User: What chemical problem does this site pose? The target is a carboxypeptidase regulatory-like domain-containing protein from Planctomycetia, and the binder is an 81-residue minibinder.

Target sequence: MHKQLFVLLLLASLGCAPSAGGPPLITTKGTVTWNGAPLEEGRILFRETAGDKRAYSALIEKGNFTIETTAGNMRVEITASRLIPGKFDTSNITPEPMGEMYIPEKYNSLSELTHDVAKGAPDPAFALTE

Starting binder: MLIKFPKLTDEQLRRVVEYFKENYEMLEESPTPEGRPIVLKIKKDDIIYELSIAQKNTLFVERKTEGTNKIYDIIKKILKQ

The predicted pose of the binder on its target:
């Protein structure tokens, strides 16, 4: 009756060796609003404030983003453009629609937004206003 | 202006990064831990651009200073190769 337990113990000991993996990446899911409504489309950057100063980029869609980064404190930049109805750039042979940057500089080039990335950290919510 | 090129192939992204590293002044490069570039700040003709790579092989391009959007036509040409 005990011989089958012996075989199981041998397999378990062989399978316990740790395997080396790549760098640890942590998934952050969060939200972005603009004047109380979901930001329809934009870009969010996370920039490490210390260490190697790595940067990460993600798409914002319907007020939601998902970004994979290393752990640590991140400076956050949020940028979006919208098309200006009926306006085109005619400096090239083919006219192209004109866009405008409408998120204030205080949320991108001058941003003081931060988030601490850690396993189990609360999901961030960025509420942007004029 | 922020411009988006979605759903690029890994080869298209590699060609874009390689072209701008060779032909533009590199002000900043912020790779992943695996060493792939994610954010590039580049300069040519006194115009500064920021390129960033997001999920689903999405390339964002932002002109940071006043200037033309010539970089947009350059990227379109690279993507057709």
């Amino acid at each position: 009756m005990h011989k089958q337990l012996f075989v199981l113990l041998l397999l378990a000991s062989l399978g316990c060796a740790p395997s080396a993996g790549g760098p640890p990446l942590i998934t952050t899911k969060g939200t972005v609003t603009w004047n109380g409504a979901p930001l329809e489309e934009g870009r969010i950057l996370f920039r490490e404030t210390a260490g190697d100063k790595r940067a990460y980029s993600a798409l914002i869609e319907k007020g939601n983003f998902t970004i994979e980064t290393t752990a640590g404190n991140m400076r956050v930049e949020i940028t979006a453009s919208r098309l200006i109805p009926g306006k085109f750039d005619t400096s090239n042979i083919t006219p192209e629609p004109m866009g405008e940057m409408y998120i204030p500089e205080k949320y991108n080039s001058l941003s003081e937004l931060t988030h601490d990335v850690a396993k189990g950290a609360p999901d961030p919510a960025f509420a942007l206003t004029e | 202006m922020l411009i988006k090129f979605p759903k690029l192939t890994d080869e298209q992204l590699r060609r874009v990064v390689e072209y701008f590293k060779e032909n533009y002044e590199m002000l900043e490069e912020s790779p992943t831990p695996e060493g792939r570039p994610i954010v590039l700040k580049i300069k040519k003709d006194d115009i500064i651009y920021e390129l960033s790579i997001a999920q689903k092989n999405t390339l964002f391009v932002e002109r940071k200073t006043e200037g033309t959007n010539k970089i947009y036509d350059i990227i379109k040409k690279i993507l057709k190769q």

Model: The site is mostly strands, where charged side chains such as Arg43, Arg47 and Glu41 mingle with nonpolar ones such as Ala55, Leu59 and Met101. Nearby loops carry the acidic Asp89 and Glu96. A binder has to cover the greasy patches without stranding polar groups away from water. All structures and binding effects here are computational predictions, with no experiments behind them.

User: Each trial starts from the working design, the best so far. With Ser30→Leu, is binding tightened or loosened?

Model: Loosened, by the look of the prediction. Ser30, on the binder's second strand, rests against target Ala55. Leucine keeps that contact and reaches target Arg47, but a greasy group may be a poor neighbor for that charge. The swap is dropped.

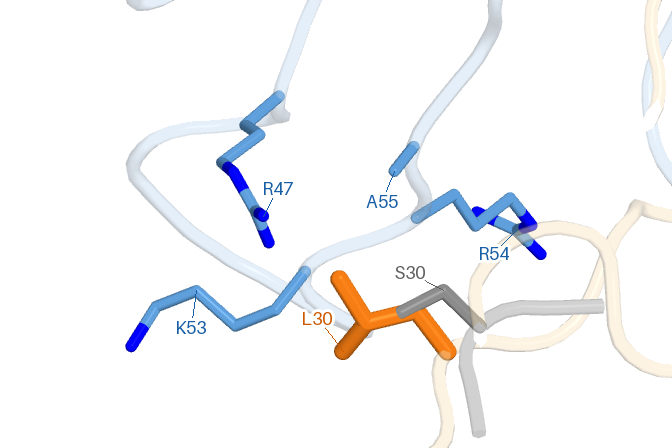
Ser30→Leu near target Arg47 and Ala55, with the old side chain gray, the new one orange and target residues blue. Throughout, dashed lines are the polar contacts of just the one model drawn; a bond that most other predictions lack is treated as absent in the text.

User: Does Thr58→Leu raise, lower or preserve binding?

Model: It lowers predicted binding. Neither residue holds a steady target contact from this spot on the fifth strand, yet the pose shifts, and binder Leu2 loses target Arg43 and Ser81. The effect seems indirect, and threonine stays.

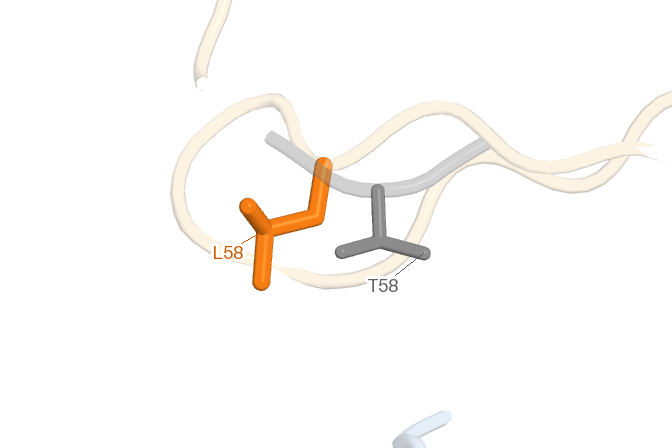
Thr58→Leu, with no target residue near enough to draw.

User: Tell me what Leu2→Phe + Phe60→Tyr does to affinity.

Model: It lowers computed affinity. Near the binder's N-terminus, Phe2 lies against target Glu41, Gly42 and Arg43, giving up leucine's contacts with Thr79 and Ser81. On the fifth strand, Tyr60 still touches target Arg43 and Leu59 and adds a hydrogen bond to Ser57. The pose shifts, and binder Glu62 loses its salt bridge to Arg43. This trial cannot divide the blame, and neither swap is kept.

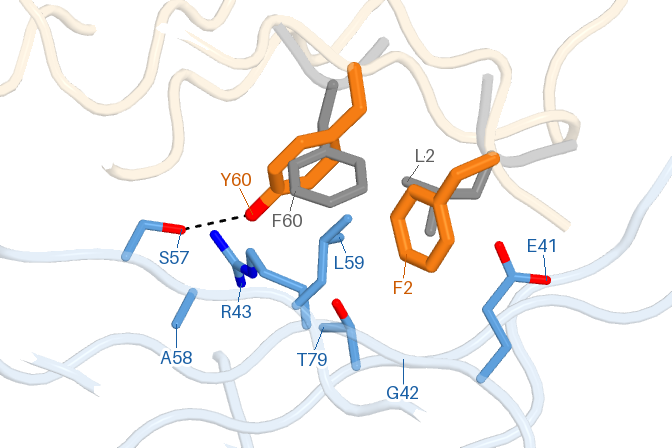
Leu2→Phe + Phe60→Tyr near target Glu41, Arg43, Ser57 and Leu59, with the old binder laid onto the new pose.

User: Is binding tighter or looser with Lys76→Gln?

Model: Seemingly neither, in the model. Lys76, on the binder's second helix, forms a salt bridge with target Glu96, while glutamine finds no steady partner. That bridge appears to be worth little, perhaps because water competes for it. The working design keeps lysine.

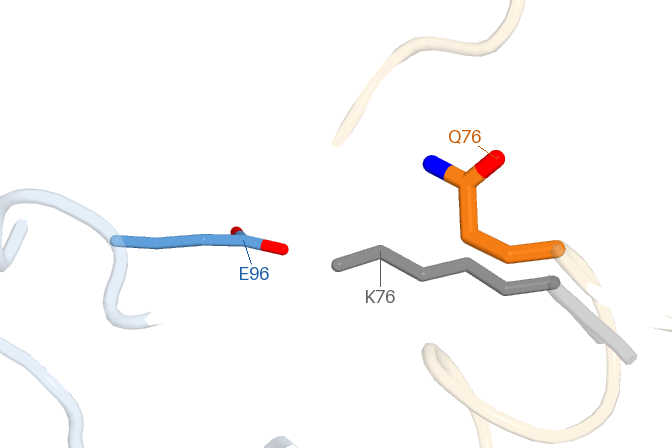
Lys76→Gln beside target Glu96.

User: Would Ser52→Thr raise, lower or preserve binding?

Model: It raises predicted binding. Ser52, on the fourth strand, hydrogen-bonds to target Ser57. Threonine instead bonds to target Arg43 and nestles against it, while binder Gln55 gains a backbone bond with Ser57. Threonine favors strands and adds a methyl without losing the hydroxyl, which plausibly suits an arginine's greasy stem and polar tip. It joins the working design.

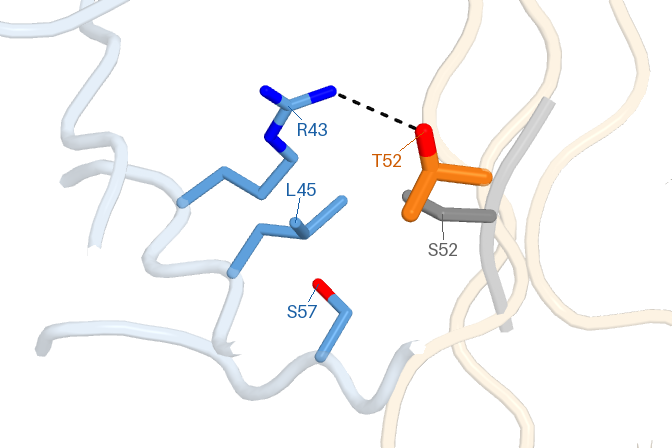
Ser52→Thr among target Arg43, Leu45 and Ser57.

User: What does Thr32→Asp + Tyr72→Lys do to affinity?

Model: It raises modelled affinity. Binder loop position 32 has no steady target contact before or after. On the second helix, Tyr72 merely leans on target Glu96, whereas lysine forms a salt bridge with it. Charge pairing is a tempting explanation, but the swaps come together, so neither can claim the credit. Both are carried forward.

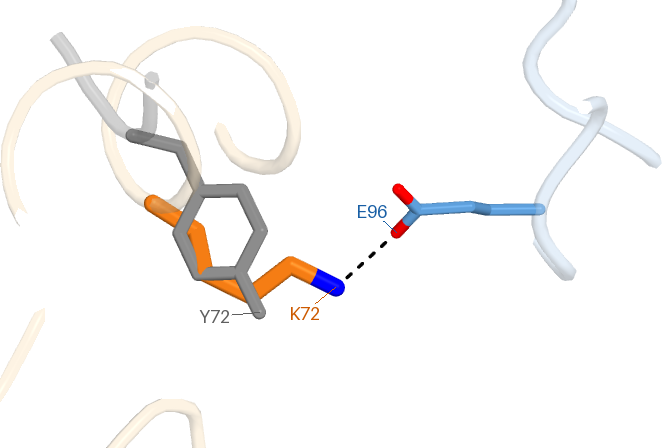
Tyr72→Lys beside target Glu96.

User: With Gln55→Ser + Lys64→Tyr, does binding tighten or loosen?

Model: It loosens sharply in the prediction. Both are binder loop residues. Gln55 now lies against target Glu68 and hydrogen-bonds to its backbone; the shorter serine keeps only the backbone bond with Ser57. Tyr64 retains lysine's contact with target Met101, touches Glu100 and bonds to Ser81. Lost reach at 55 may matter, though either swap could be responsible. Both are discarded.

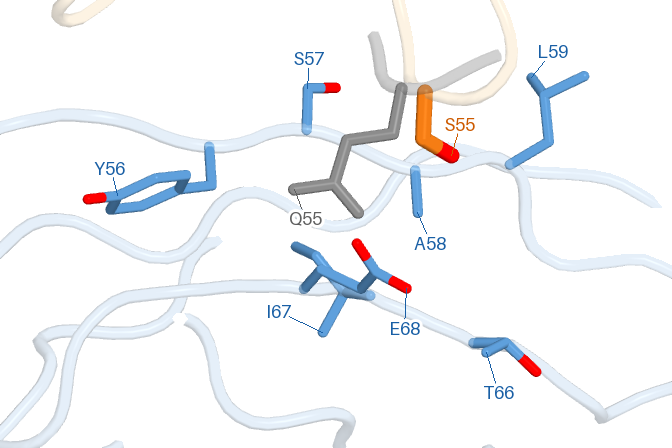
Gln55→Ser near target Ser57, Ile67 and Glu68.

User: Is binding raised, lowered or preserved by Phe60→Glu + Arg63→Tyr?

Model: Greatly lowered, as computed. Glu60 gains a salt bridge with target Arg43 but lets go of Leu59. Binder loop residue Arg63 lies along target Ser81, Gly99 and Glu100, with a backbone bond to Met101; tyrosine loses all of this, and the pose shifts. That lost anchor is a plausible cause, although the swaps are not separated. Neither stays.

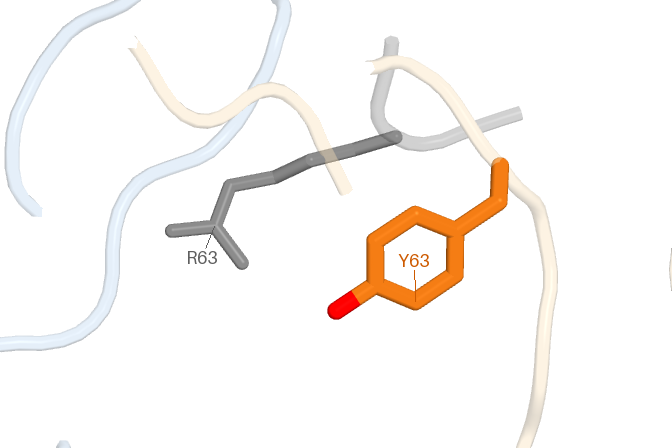
Arg63→Tyr, with the old binder laid onto the new pose and no target residue near enough to draw.

User: Tell me how Ile53→Lys affects affinity.

Model: Predicted affinity falls steeply. Both side chains, on the fourth strand, only graze target Ser57, so direct contacts don't explain it. Isoleucine may support the binder's own fold in a way a charged residue cannot. It remains in place.

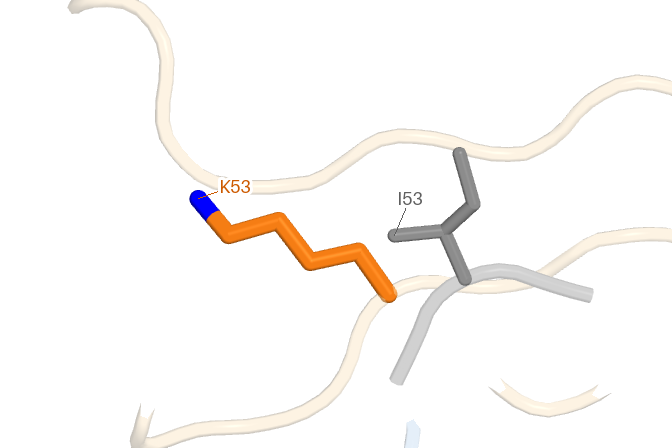
Ile53→Lys, with no target residue near enough to draw.

User: Does Gln55→Met tighten or loosen binding?

Model: It looks far looser, though the model cannot place this binder with any certainty, so no new contacts can be described. Methionine has similar length but lacks the amide that bonds to target Glu68's backbone. Together with the serine variant, this suggests a need for both reach and polarity. Glutamine stays.

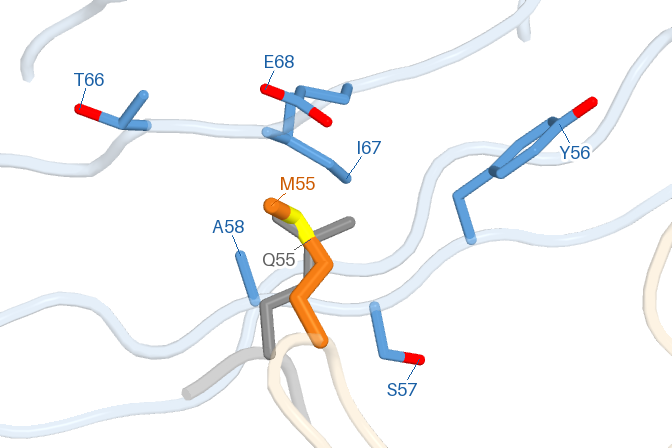
Gln55→Met near target Ser57, Ile67 and Glu68.

User: Does Lys64→Asn raise, lower or preserve binding?

Model: It lowers expected binding. Asparagine hydrogen-bonds to target Ser81 and touches Glu100, but gives up Met101. Tyrosine also bonded to Ser81 without improving its design, so lysine's flexible stem and positive charge may suit this spot better. The swap is set aside.

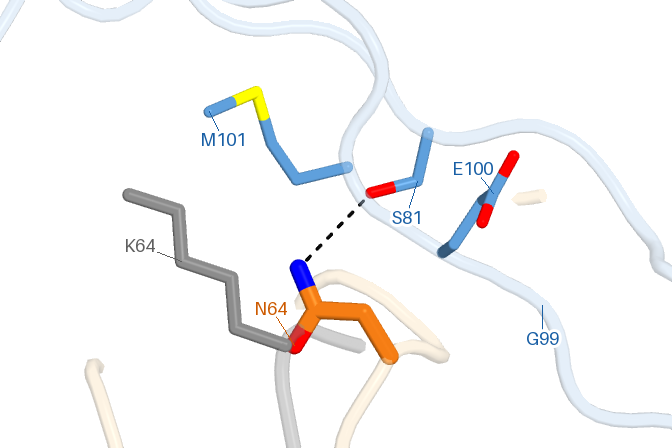
Lys64→Asn near target Ser81, Glu100 and Met101, with the old binder laid onto the new pose.

User: What happens to affinity with Asp32→Phe?

Model: It drops a long way in the calculation. Neither residue touches the target steadily, so the contacts offer no explanation. Perhaps this loop, near target Arg54, prefers a small polar side chain to a greasy ring. Aspartate is retained.

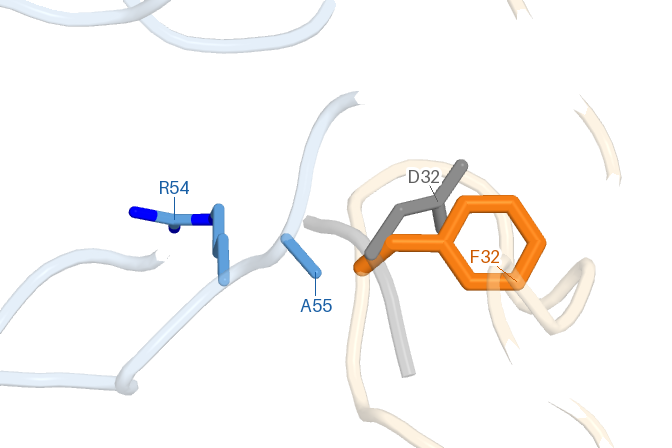
Asp32→Phe near target Arg54 and Ala55.

User: With Phe60→Tyr alone, is binding tightened or loosened?

Model: Much loosened, judging by the model. Tyrosine touches target Arg43 and Leu59 just as phenylalanine does, but makes no hydrogen bond to Ser57 this time. The contacts say little about the loss; the added hydroxyl may simply be hard to accommodate. It is not kept.

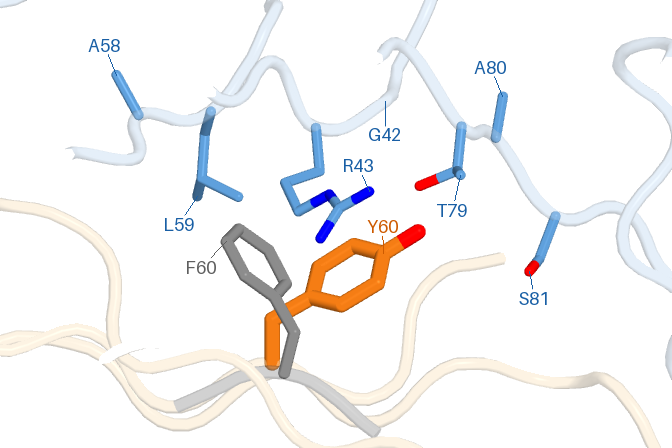
Phe60→Tyr near target Arg43, Leu59 and Thr79.

User: Will Phe60→Met raise, lower or preserve binding?

Model: It is predicted to raise it. Methionine stays against target Arg43 and releases Leu59. Elsewhere, binder Glu28 forms a salt bridge with target Arg47, Pro31 makes a backbone bond with Ala55, and Ile38 meets Tyr56. A flexible, nonpolar chain may let the sheet settle better than either ring does. Met60 enters the working design.

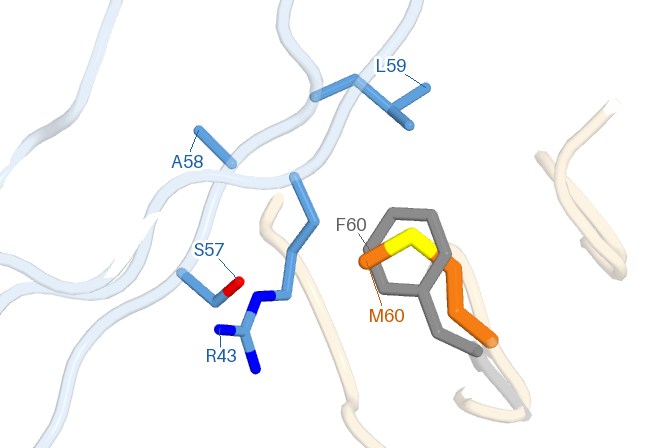
Phe60→Met near target Arg43, Ser57 and Leu59.

User: Tell me what Asn69→Leu does to affinity.

Model: It lowers computed affinity substantially. Asn69, on the second helix, hydrogen-bonds to target Asp89 and rests against Glu96. Leucine is about the same size but holds neither contact, suggesting that this acidic loop needs a polar partner. Asparagine stays.

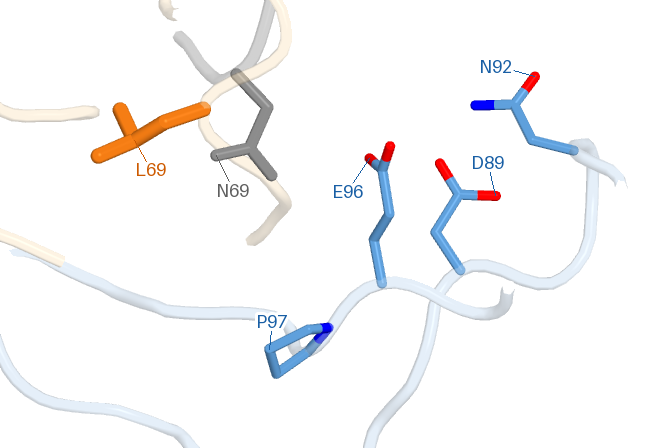
Asn69→Leu near target Asp89, Asn92 and Glu96.

User: And with Asn69→Gly, is binding tighter or looser?

Model: Far looser, as modelled. Glycine's backbone hydrogen-bonds to target Asp89 and Asn92, but the Glu96 contact goes, as does binder Glu62's salt bridge with target Arg43. Backbone bonds apparently cannot replace the asparagine side chain, and glycine may also make the helix floppier. The working design is unchanged.

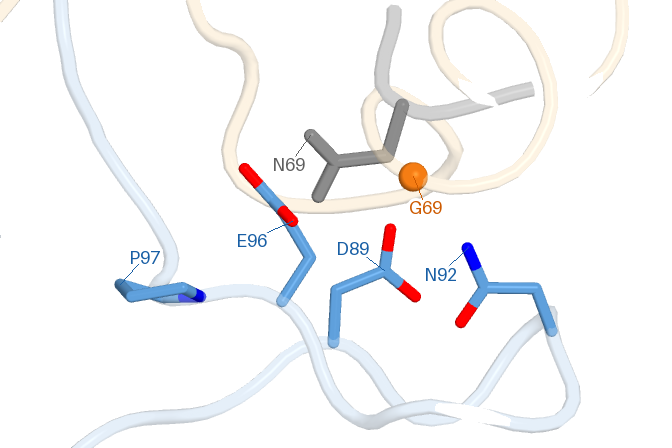
Asn69→Gly near target Asp89, Asn92 and Glu96.

User: Does Pro6→Arg + Lys80→Ser raise, lower or preserve binding?

Model: It lowers predicted binding. On the first strand, Pro6 has no steady target contact, while arginine forms a salt bridge with target Glu61. Position 80, on the second helix, has no steady partner either way. Meanwhile, binder Glu28 loses target Arg47, and Pro31 loses Ala55. Those losses may outweigh the new bridge, but cannot be pinned on either swap. Both are dropped.

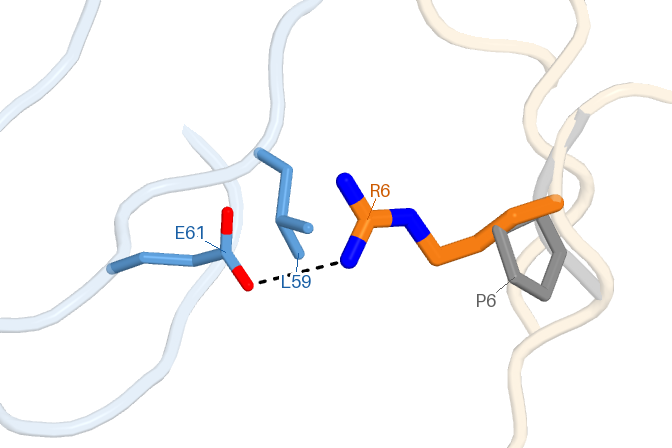
Pro6→Arg near target Leu59 and Glu61.

User: Which design is best overall?

Model: The one carrying Thr32→Asp + Ser52→Thr + Phe60→Met + Tyr72→Lys. It is predicted to bind far better than the start, and its interface is modelled with confidence.

Final binder: MLIKFPKLTDEQLRRVVEYFKENYEMLEESPDPEGRPIVLKIKKDDIIYELTIAQKNTLMVERKTEGTNKIKDIIKKILKQ

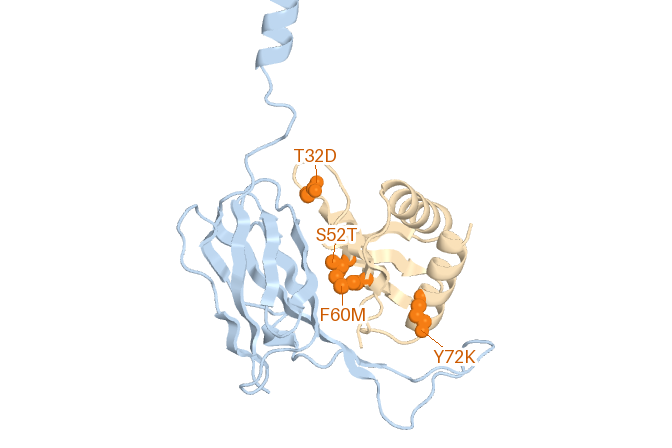
The whole final complex, with the target pale blue, the binder pale orange and side chains that differ from the start as orange spheres.

User: So what does this target want from a binder?

Model: The predictions favor surrounding target Arg43 with a small hydroxyl-bearing residue, Thr52, and a flexible nonpolar one, Met60, alongside the acidic Glu50 and Glu62. Nearby, binder Glu28 and Ser30 give target Arg47 polar partners.

They also favor a long amide at binder position 55 to reach target Glu68's backbone, and the long, basic Arg63 and Lys64 beside target Met101. Facing the target's acidic loop, they favor Asn69 for Asp89. Lys72 pairs with Glu96, though its benefit is seen only together with Asp32, and Lys76's bridge seems dispensable.

The swaps to avoid, by these predictions, are greasy replacements at binder positions 30, 32, 55, 58 and 69, glycine at 69, tyrosine at 60, asparagine at 64 and lysine at 53. An added salt bridge or hydrogen bond is no guarantee of a better design, and residues that hardly meet the target can still matter greatly.